Substitutions in an antibody Fv against a putative pre-16S rRNA nuclease

The target is a putative pre-16S rRNA nuclease from Edwardsiella ictaluri: MNPRTILAFDFGTRSIGCAIGQELTGSARPLQSFKANDGVPDWQQIEKVLREWQPDLVVVGLPLNMDGSEQPLTQQARKFANRLHGRFGVQIALQDERLSTVEARAHLFAGGGYRALEKGRVDAASAALILESWFENQYR

The starting binder is an antibody Fv: VH: EVQLVQSGAEVKKPGSSVKVSCKASGYTFTRNDIHWVRQAPGQGLEWIGEIDTNVIFIKYNQKFKDRATLTVDKSTSTAYMELSSLRSEDTAVYYCARDDIPTLLKYLDVWGQGTLVTVSS VL: DIQMTQSPSSVSASVGDRVTITCKASQSIKDVLAWYQQKPGKSPKLLIYKGNTLHSGVPSRFSDSGSGTDFTLTISSLQPEDFATYFCQQMISLPLTFGGGTKVEIK

Predicted structure:
């Protein structure tokens, strides 16, 4: 079996959501969120998740403005991705969350029947949606 | 000994709702998704949806998204499926099943015994 | 949705016979498919997954082959306990979909 196991993060300055998925099925499952202080998580907790799942690739959501321009949060997400690579040697991909991602997310909500996200776990669920959008972009 | 034990058979009138329970034992409930699948008499299997039991993250078959509601109670290791606006064609055996987390694939390795729901006037 | 078409819908066979069941997907599901066995009045049981992996406790007389869109379940020497209905299932895309079933009956 050649399909990859892929971990995804939904970056935020106060909280970072995490999800895991299998490339073969194009489906993701939320795992947890990590508390962050100005975008900096407890890296030991990140390392534990990486050891447990040993992903072949790590996807980080890229929060662009709708016109494609970057914002301060975009740069912090890129910094987080660079730190993942630098600290743990993981391969990184970035997932644009804008127009093509907006279209893919709308399709997933309408076509996949997603609903009833539990408050307090939104970040992990959001990471799962980011990862499923990334799968859609790879196989369209 | 991994088990999924479902609530008993129900007879319902059209337009009403049914809520089927699925109690898990013998494994850590929050580590596997629970799927719901139905089988009309003499027919094949139809997937209703799945729920992540740790973070409430639900995927529905589009056919059921407006009528089905999947929930869990982690304190009792129990999953629930509610189907509203029942019609005679909803008469079926309803199964819960878990998938196999280590592979991250959606094959169903343990099934509940099934719950017959009969919808008749 | 990916449609799964099984054939035949039923087969009459004797103990010791070789039985083959086919499952065809409406589009490629690569080499990943699951097979289930269901006896009357019982829930389905997982037989084979990942195209060739037998689930725990499943006898070696069960095997499958195929990839892409065409898959075959084979029972090399039918036993009395094998009279049941068999279903295939794809998991490449949602909704998960099953074949219509193949009933294996005693001749």
């Amino acid at each position: 079996m050649n399909p990859r196991t892929i971990l995804a993060f939904d970056f935020g300055t106060r909280s970072i959501g995490c999800a895991i998925g299998q490339e073969l099925t194009g489906s993701a499952r939320p795992l947890q969120s990590f508390k962050a202080n100005d975008g900096v998580p407890d890296w030991q907790q990140i390392e534990k998740v990486l050891r447990e799942w040993q992903p072949d690739l790590v996807v980080v959501g890229l929060p662009l403005n709708m016109d494609g321009s970057e914002q301060p949060l975009t740069q912090q997400a890129r910094k987080f991705a660079n730190r993942l690579h630098g600290r743990f040697g993981v391969q990184i991909a970035l997932q644009d969350e804008r127009l093509s991602t907006v279209e893919a997310r709308a399709h997933l909500f309408a076509g996949g029947g997603y609903r009833a996200l539990e408050k307090g776990r939104v970040d992990a669920a959001s990471a799962a949606l980011i990862l499923e959008s990334w799968f859609e972009n790879q196989y369209r | 000994e991994v088990q999924l034990v479902q609530s008993g058979a129900e007879v319902k009138k059209p337009g009403s709702s049914v809520k089927v329970s699925c109690k898990a034992s013998g494994y850590t409930f929050t580590r596997n998704d629970i799927h719901w699948v139905r089988q009309a008499p003499g027919q094949g299997l139809e997937w209703i949806g799945e729920i992540d039991t740790n973070v409430i993250f639900i995927k529905y078959n589009q056919k059921f998204k407006d009528r089905a509601t999947l929930t869990v109670d982690k304190s009792t290791s129990t999953a629930y499926m509610e189907l509203s606006s029942l019609r005679s064609e909803d008469t079926a055996v309803y199964y819960c099943a878990r998938d196999d987390i280590p592979t991250l694939l959606k094959y169903l390795d343990v099934w509940g015994q099934g719950t017959l729901v009969t919808v008749s006037s | 949705d990916i449609q799964m078409t099984q054939s035949p819908s039923s087969v009459s066979a004797s103990v010791g016979d070789r039985v083959t069941i086919t499952c065809k997907a409406s589009q490629s599901i690569k080499d990943v498919l699951a097979w289930y066995q269901q006896k009357p009045g019982k829930s389905p049981k997982l037989l084979i997954y990942k195209g060739n992996t037998l689930h725990s406790g499943v006898p070696s007389r069960f095997s499958d082959s195929g990839s892409g869109t065409d898959f075959t379940l084979t029972i090399s020497s039918l036993q009395p306990e094998d009279f049941a209905t068999y279903f295939c299932q794809q998991m490449i895309s949602l909704p998960l979909t099953f074949g219509g079933g193949t009933k294996v009956e005693i001749k």

Binder residues are marked HC or LC for the heavy or light chain, and unmarked residues belong to the target. Numbering runs sequentially along each chain. Every structure and binding outcome here comes from prediction, and none has been measured.

The site combines strands, helices and a loop. At the start, CDR-H2 lays HC Val55 and HC Phe57 over strand residue Pro30 and the helical surface from Arg121 to Leu129. HC Asp33 forms a salt bridge with Arg29, as does HC Lys59 with Glu132. From CDR-H3, HC Leu104 rests against Ile20, Gln22 and Trp53, while the light chain gathers around Leu24 in the loop. This Fv is the first reference, the best design so far, from which each new one is made and against which it is judged.

1. HC N54G with LC I92L is predicted to bind far worse. In the reference, HC Asn54 of CDR-H2 makes a backbone hydrogen bond to Arg121, and LC Ile92 of CDR-L3 lies against Leu24. The new design cannot be placed reliably on the target, so its contacts offer no explanation, and neither substitution can be singled out.

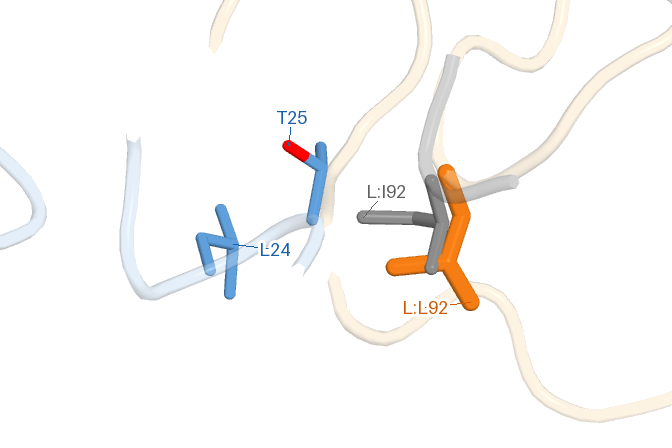
LC I92L near target Leu24 and Thr25, with the old side chain in gray, the new one in orange and target residues in blue. Throughout, dashed lines are the polar contacts of just the one model drawn; some don't hold up in repeat predictions, and the text doesn't count them.

2. HC I56K/T103W gives a large predicted loss. HC Ile56 has no persistent contact, and HC Thr103 of CDR-H3 only grazes Gln22. Added charge or bulk might disturb the neighbouring contacts, but without a dependable model of the complex that is a guess.

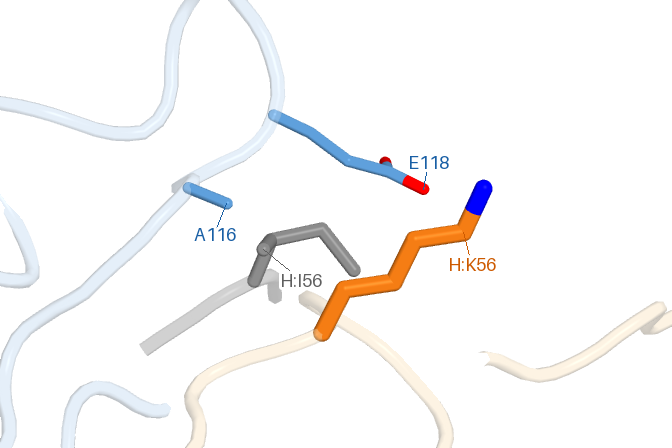
HC I56K with target Ala116 and Glu118.

3. HC D33N with LC V32L/I92F is predicted to weaken binding. In CDR-H1, neutral HC Asn33 stays against Arg29 but gives up the salt bridge. LC Leu32 reaches Leu24 and Thr25, whereas LC Phe92 leaves Leu24 and merely brushes Thr25. The Fv shifts, gaining contacts with Leu31 but drawing HC Phe57 away from Ala128 and Leu129, which may contribute to the loss.

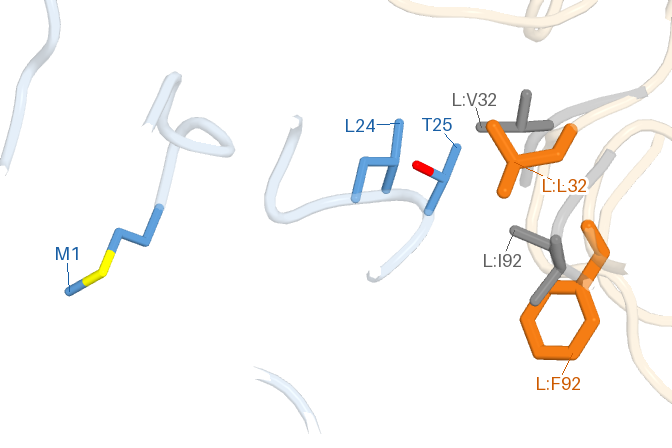
LC V32L/I92F with target Leu24 and Thr25.

4. HC D52N with LC V32L is predicted to improve binding. HC Asp52 of CDR-H2 simply rests on Pro30, while asparagine keeps that contact and adds a hydrogen bond to the proline's backbone. An amide can donate to a carbonyl where a carboxylate cannot, a plausible source of the gain, though it is not tested alone. Nearby, HC Asn54 now bonds to the Leu31 backbone and HC Val55 reaches Ala124. LC Leu32 of CDR-L1 holds Leu24 as LC Ile92 slips away from it. This becomes the reference.

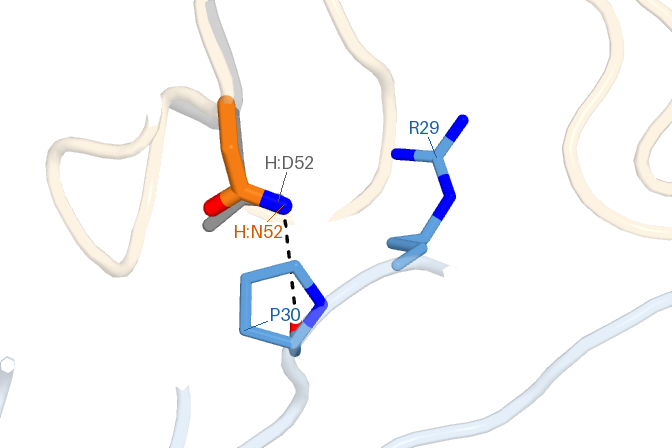
HC D52N with target Arg29 and Pro30.

5. For HC N54K/P102K/K106R, the predicted effect is positive. In CDR-H3, HC Lys106 hardly reaches Ser27, but arginine hydrogen-bonds to it, despite bringing positive charge close to Arg29. HC Lys54 loses the asparagine's bond to Leu31, and HC Lys102 only skims Trp53. The guanidinium's bond is the most visible explanation, although the substitutions cannot be separated. All three are carried forward.

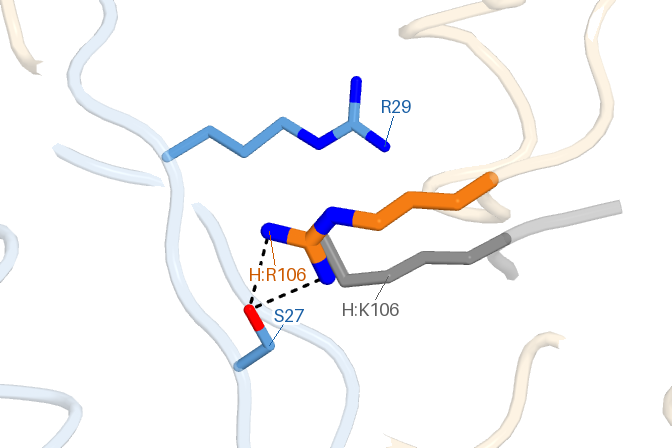
HC K106R with target Ser27 and Arg29.

6. HC I56V with LC L94N is predicted to impair binding. HC Val56 picks up Ala116 and Arg121, and LC position 94 has no stable contact either way. CDR-H2 also gains Leu108 and Gly113, but packing is lost between HC Asn52 and Pro30, HC Val55 and Arg121, and HC Phe57 and Ala128. The peripheral gains may be a poor exchange for that central fit.

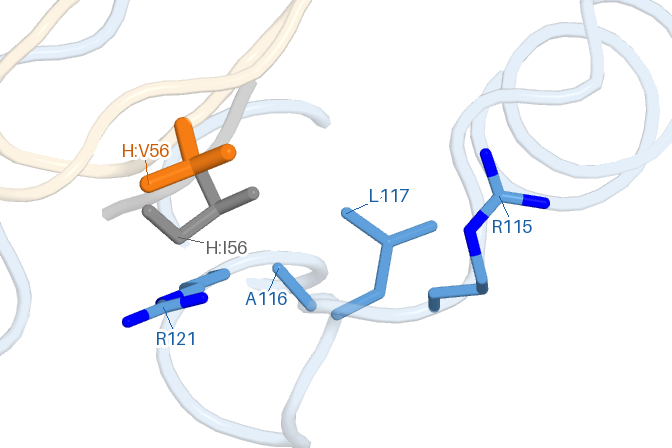
HC I56V with target Ala116 and Arg121.

7. HC I58Y with LC I92S leaves predicted binding about the same. HC Ile58 has no steady partner, whereas tyrosine lies along His107, Leu108, Ala110 and Gly111 and hydrogen-bonds to their backbone. LC Ser92 remains marginal, like the isoleucine it replaces. The added contacts bring no evident benefit, perhaps because burying polar groups costs what their bonds return, and the reference stands.

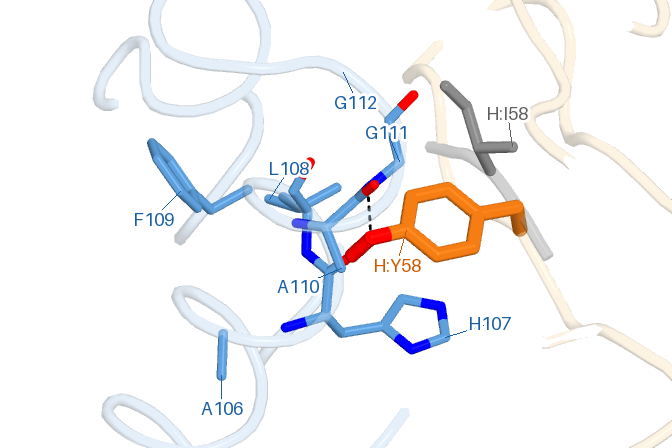
HC I58Y with target His107, Leu108, Ala110 and Gly111.

8. HC K54G with LC I92N makes little predicted difference. Both positions touch the target only lightly before and after. HC Val55 loses Arg121, while HC Ile56 finds Tyr114 and Glu118. Glycine at HC 54 is thus tolerated here, which suggests that the loss in design 1 depends on its background or its partner substitution.

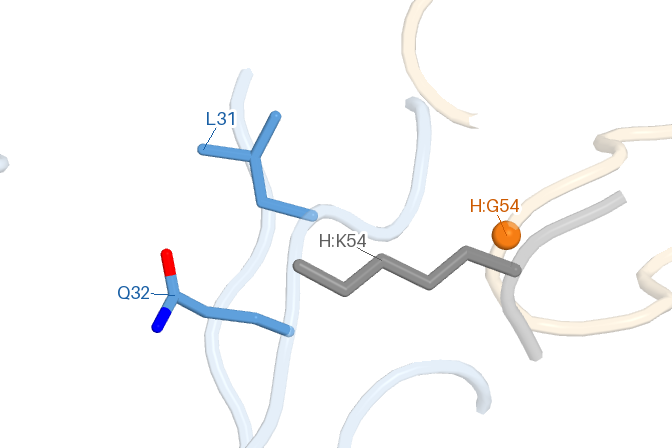
HC K54G with target Leu31 and Gln32.

9. HC F57I/I58V is predicted to bind about as well as the reference. HC Ile57 keeps the ring's contacts with Pro30 and Ala125 and trades Ala128 for Leu108, while HC Val58 just reaches Gly111. The salt bridge from HC Lys59 to Glu132 goes, and HC Lys54 bonds to Gln32, possibly in compensation. An aliphatic side chain apparently can serve on this hydrophobic patch.

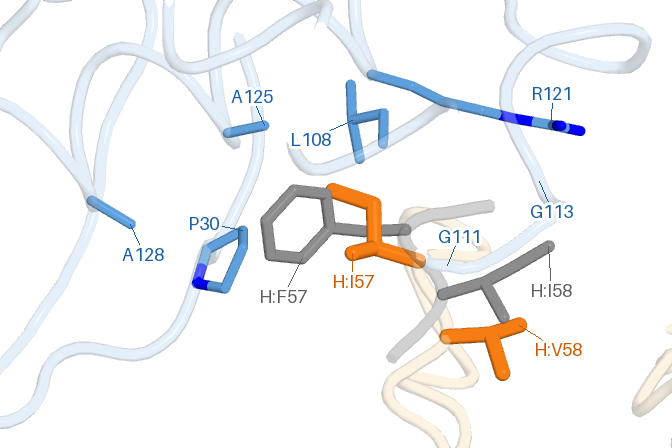
HC F57I/I58V with target Pro30, Leu108, Gly111, Ala125 and Ala128.

10. HC D33Y/F57L brings a slight predicted loss. HC Tyr33 lies against Arg29, whose salt bridge passes to HC Glu50. HC Leu57 retains Pro30 and Ala125 but exchanges Ala128 for Tyr114 and Ala116. Both HC Asn52 and HC Val55 lose their packing against Pro30, so a looser hold on the proline may be the cost.

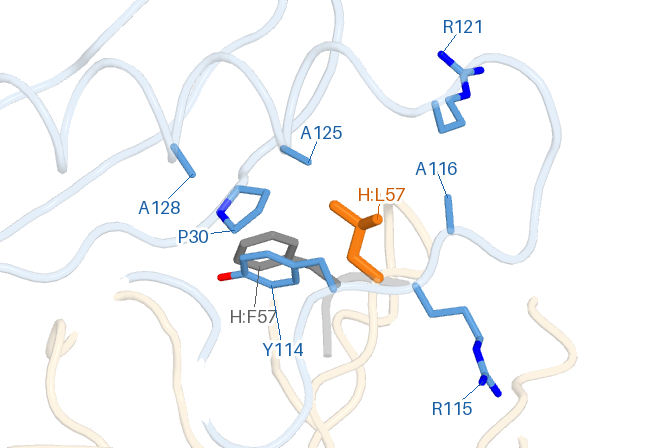
HC F57L with target Pro30, Tyr114, Ala116, Ala125 and Ala128.

11. HC D33N with LC I92L is predicted to strengthen binding slightly. HC Asn33 surrenders the salt bridge and scarcely meets Arg29, and LC Leu92 stays at the fringe of Leu24 and Thr25. Neither accounts directly for the gain, though a new hydrogen bond from LC Lys30 to the Leu24 backbone may help. Both substitutions, previously seen in designs with predicted losses, enter the reference.

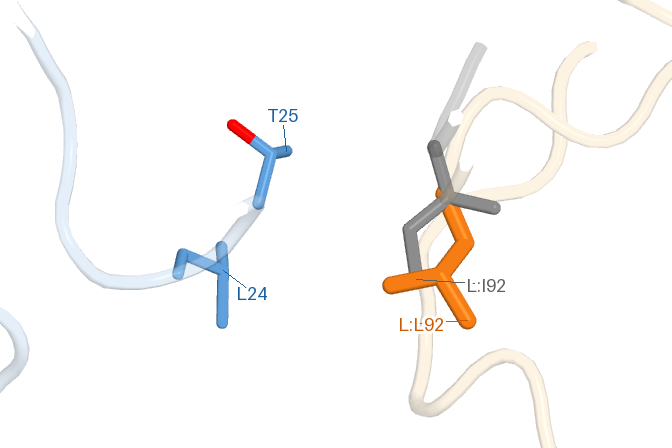
LC I92L with target Leu24 and Thr25.

12. With HC N33Y/I101F and LC G51A, the predicted effect is neutral. The aromatic rings turn glancing contacts into real packing, HC Tyr33 against Arg29 and HC Phe101 against Trp53, while LC Ala51 of CDR-L2 stays off the target. The Fv shifts, however, and HC Phe57 loses His107 and Ala128, which may cancel any benefit.

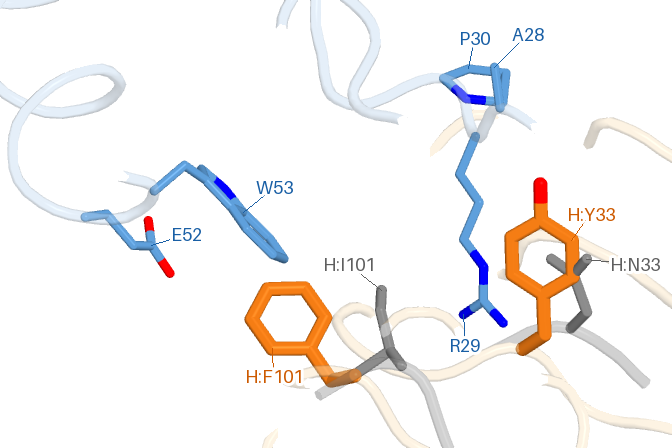
HC N33Y/I101F with target Arg29 and Trp53.

13. HC N33D/K54N with LC L92F produces no appreciable predicted change. The original heavy-chain residues recover the salt bridge to Arg29 and the bond to the Leu31 backbone, and LC Phe92 remains peripheral. Hydrogen bonds from LC Lys30 to Leu24 and from HC Ile58 to His107 disappear. The exchange looks roughly even, and design 11 remains the reference.

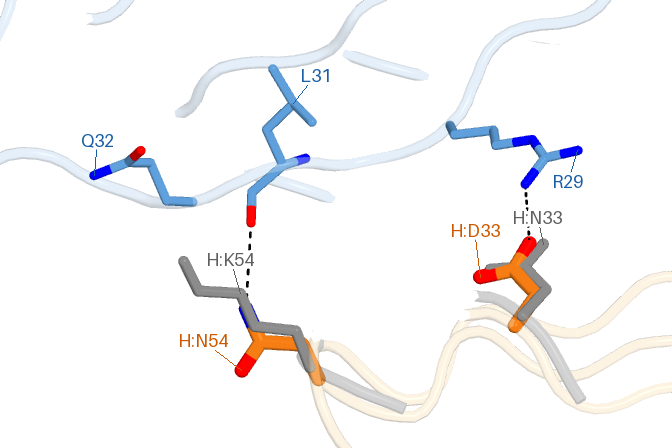
HC N33D/K54N with target Arg29, Leu31 and Gln32.

14. HC N33Y/N52F is predicted to bind worse. HC Phe52 has no side-chain donor for the Pro30 carbonyl and settles against Leu31 instead. The Fv moves, taking HC Val55 off Pro30 and HC Phe57 off Ala125. HC Tyr33 meets Arg29 as it does in the neutral design 12, so replacing the small amide at HC 52 is the likelier cause.

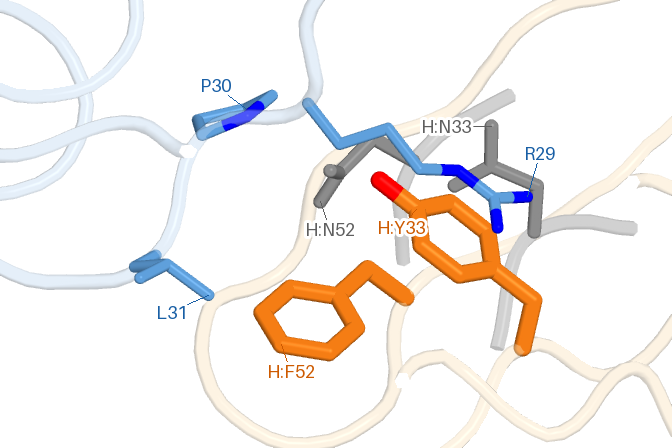
HC N33Y/N52F with target Arg29, Pro30 and Leu31.

15. HC I56P/L108F yields a predicted gain. HC Pro56 lies against Arg121 just as isoleucine does in the reference, and HC position 108 in CDR-H3 has no lasting target contact with either side chain. HC Leu104 gains Arg29, and HC Ile58 loses Gly111. These contacts explain little; proline may stiffen CDR-H2, or phenylalanine may support CDR-H3 from within. Both substitutions are kept.

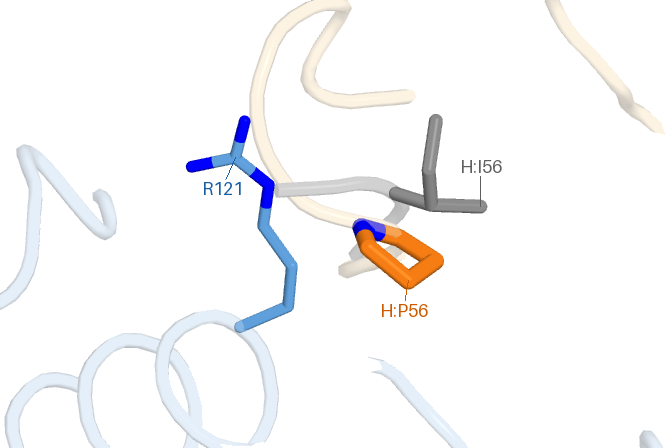
HC I56P with target Arg121.

Design 15 is the best overall and is predicted to bind far better than the start. It carries HC D33N/D52N/N54K/I56P/P102K/K106R/L108F and LC V32L/I92L.

Its sequence is: VH: EVQLVQSGAEVKKPGSSVKVSCKASGYTFTRNNIHWVRQAPGQGLEWIGEINTKVPFIKYNQKFKDRATLTVDKSTSTAYMELSSLRSEDTAVYYCARDDIKTLLRYFDVWGQGTLVTVSS VL: DIQMTQSPSSVSASVGDRVTITCKASQSIKDLLAWYQQKPGKSPKLLIYKGNTLHSGVPSRFSDSGSGTDFTLTISSLQPEDFATYFCQQMLSLPLTFGGGTKVEIK

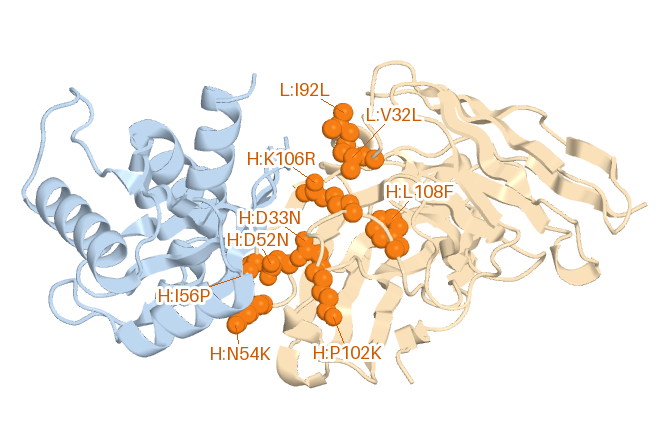
The whole final complex, with the target in pale blue, the binder in pale orange and side chains that differ from the start as orange spheres.

The predictions favor a binder centred on Pro30 and the helix beside it. In the confidently modelled final interface, a small hydrogen-bond donor, HC Asn52, meets the Pro30 backbone. Hydrophobic HC Val55 and HC Phe57 together cover Pro30, Arg121, Ala124, Ala125, Ala128 and Leu129, with HC Pro56 between them. HC Leu104 supplies another nonpolar anchor across Ile20 to Gln22 and Trp53, helped by HC Ile101, while LC Leu32 and LC Lys30 enclose Leu24.

Around that core, the favored design has complementary polar groups: HC Arg106 at Ser27, HC Lys59 at Glu132, HC Arg31 at Glu52 and HC Asp99 at Arg29. An acid at HC 33 appears dispensable, and HC 54 and LC 92 accept several side chains in the later backgrounds.

The predictions argue against a bulky ring at HC 52, against pairing lysine at HC 56 with tryptophan at HC 103, and against trading the CDR-H2 fit on Pro30 and the helix for contacts at the rim. Since every design changes several residues, these preferences are firmer for the combinations than for any single substitution.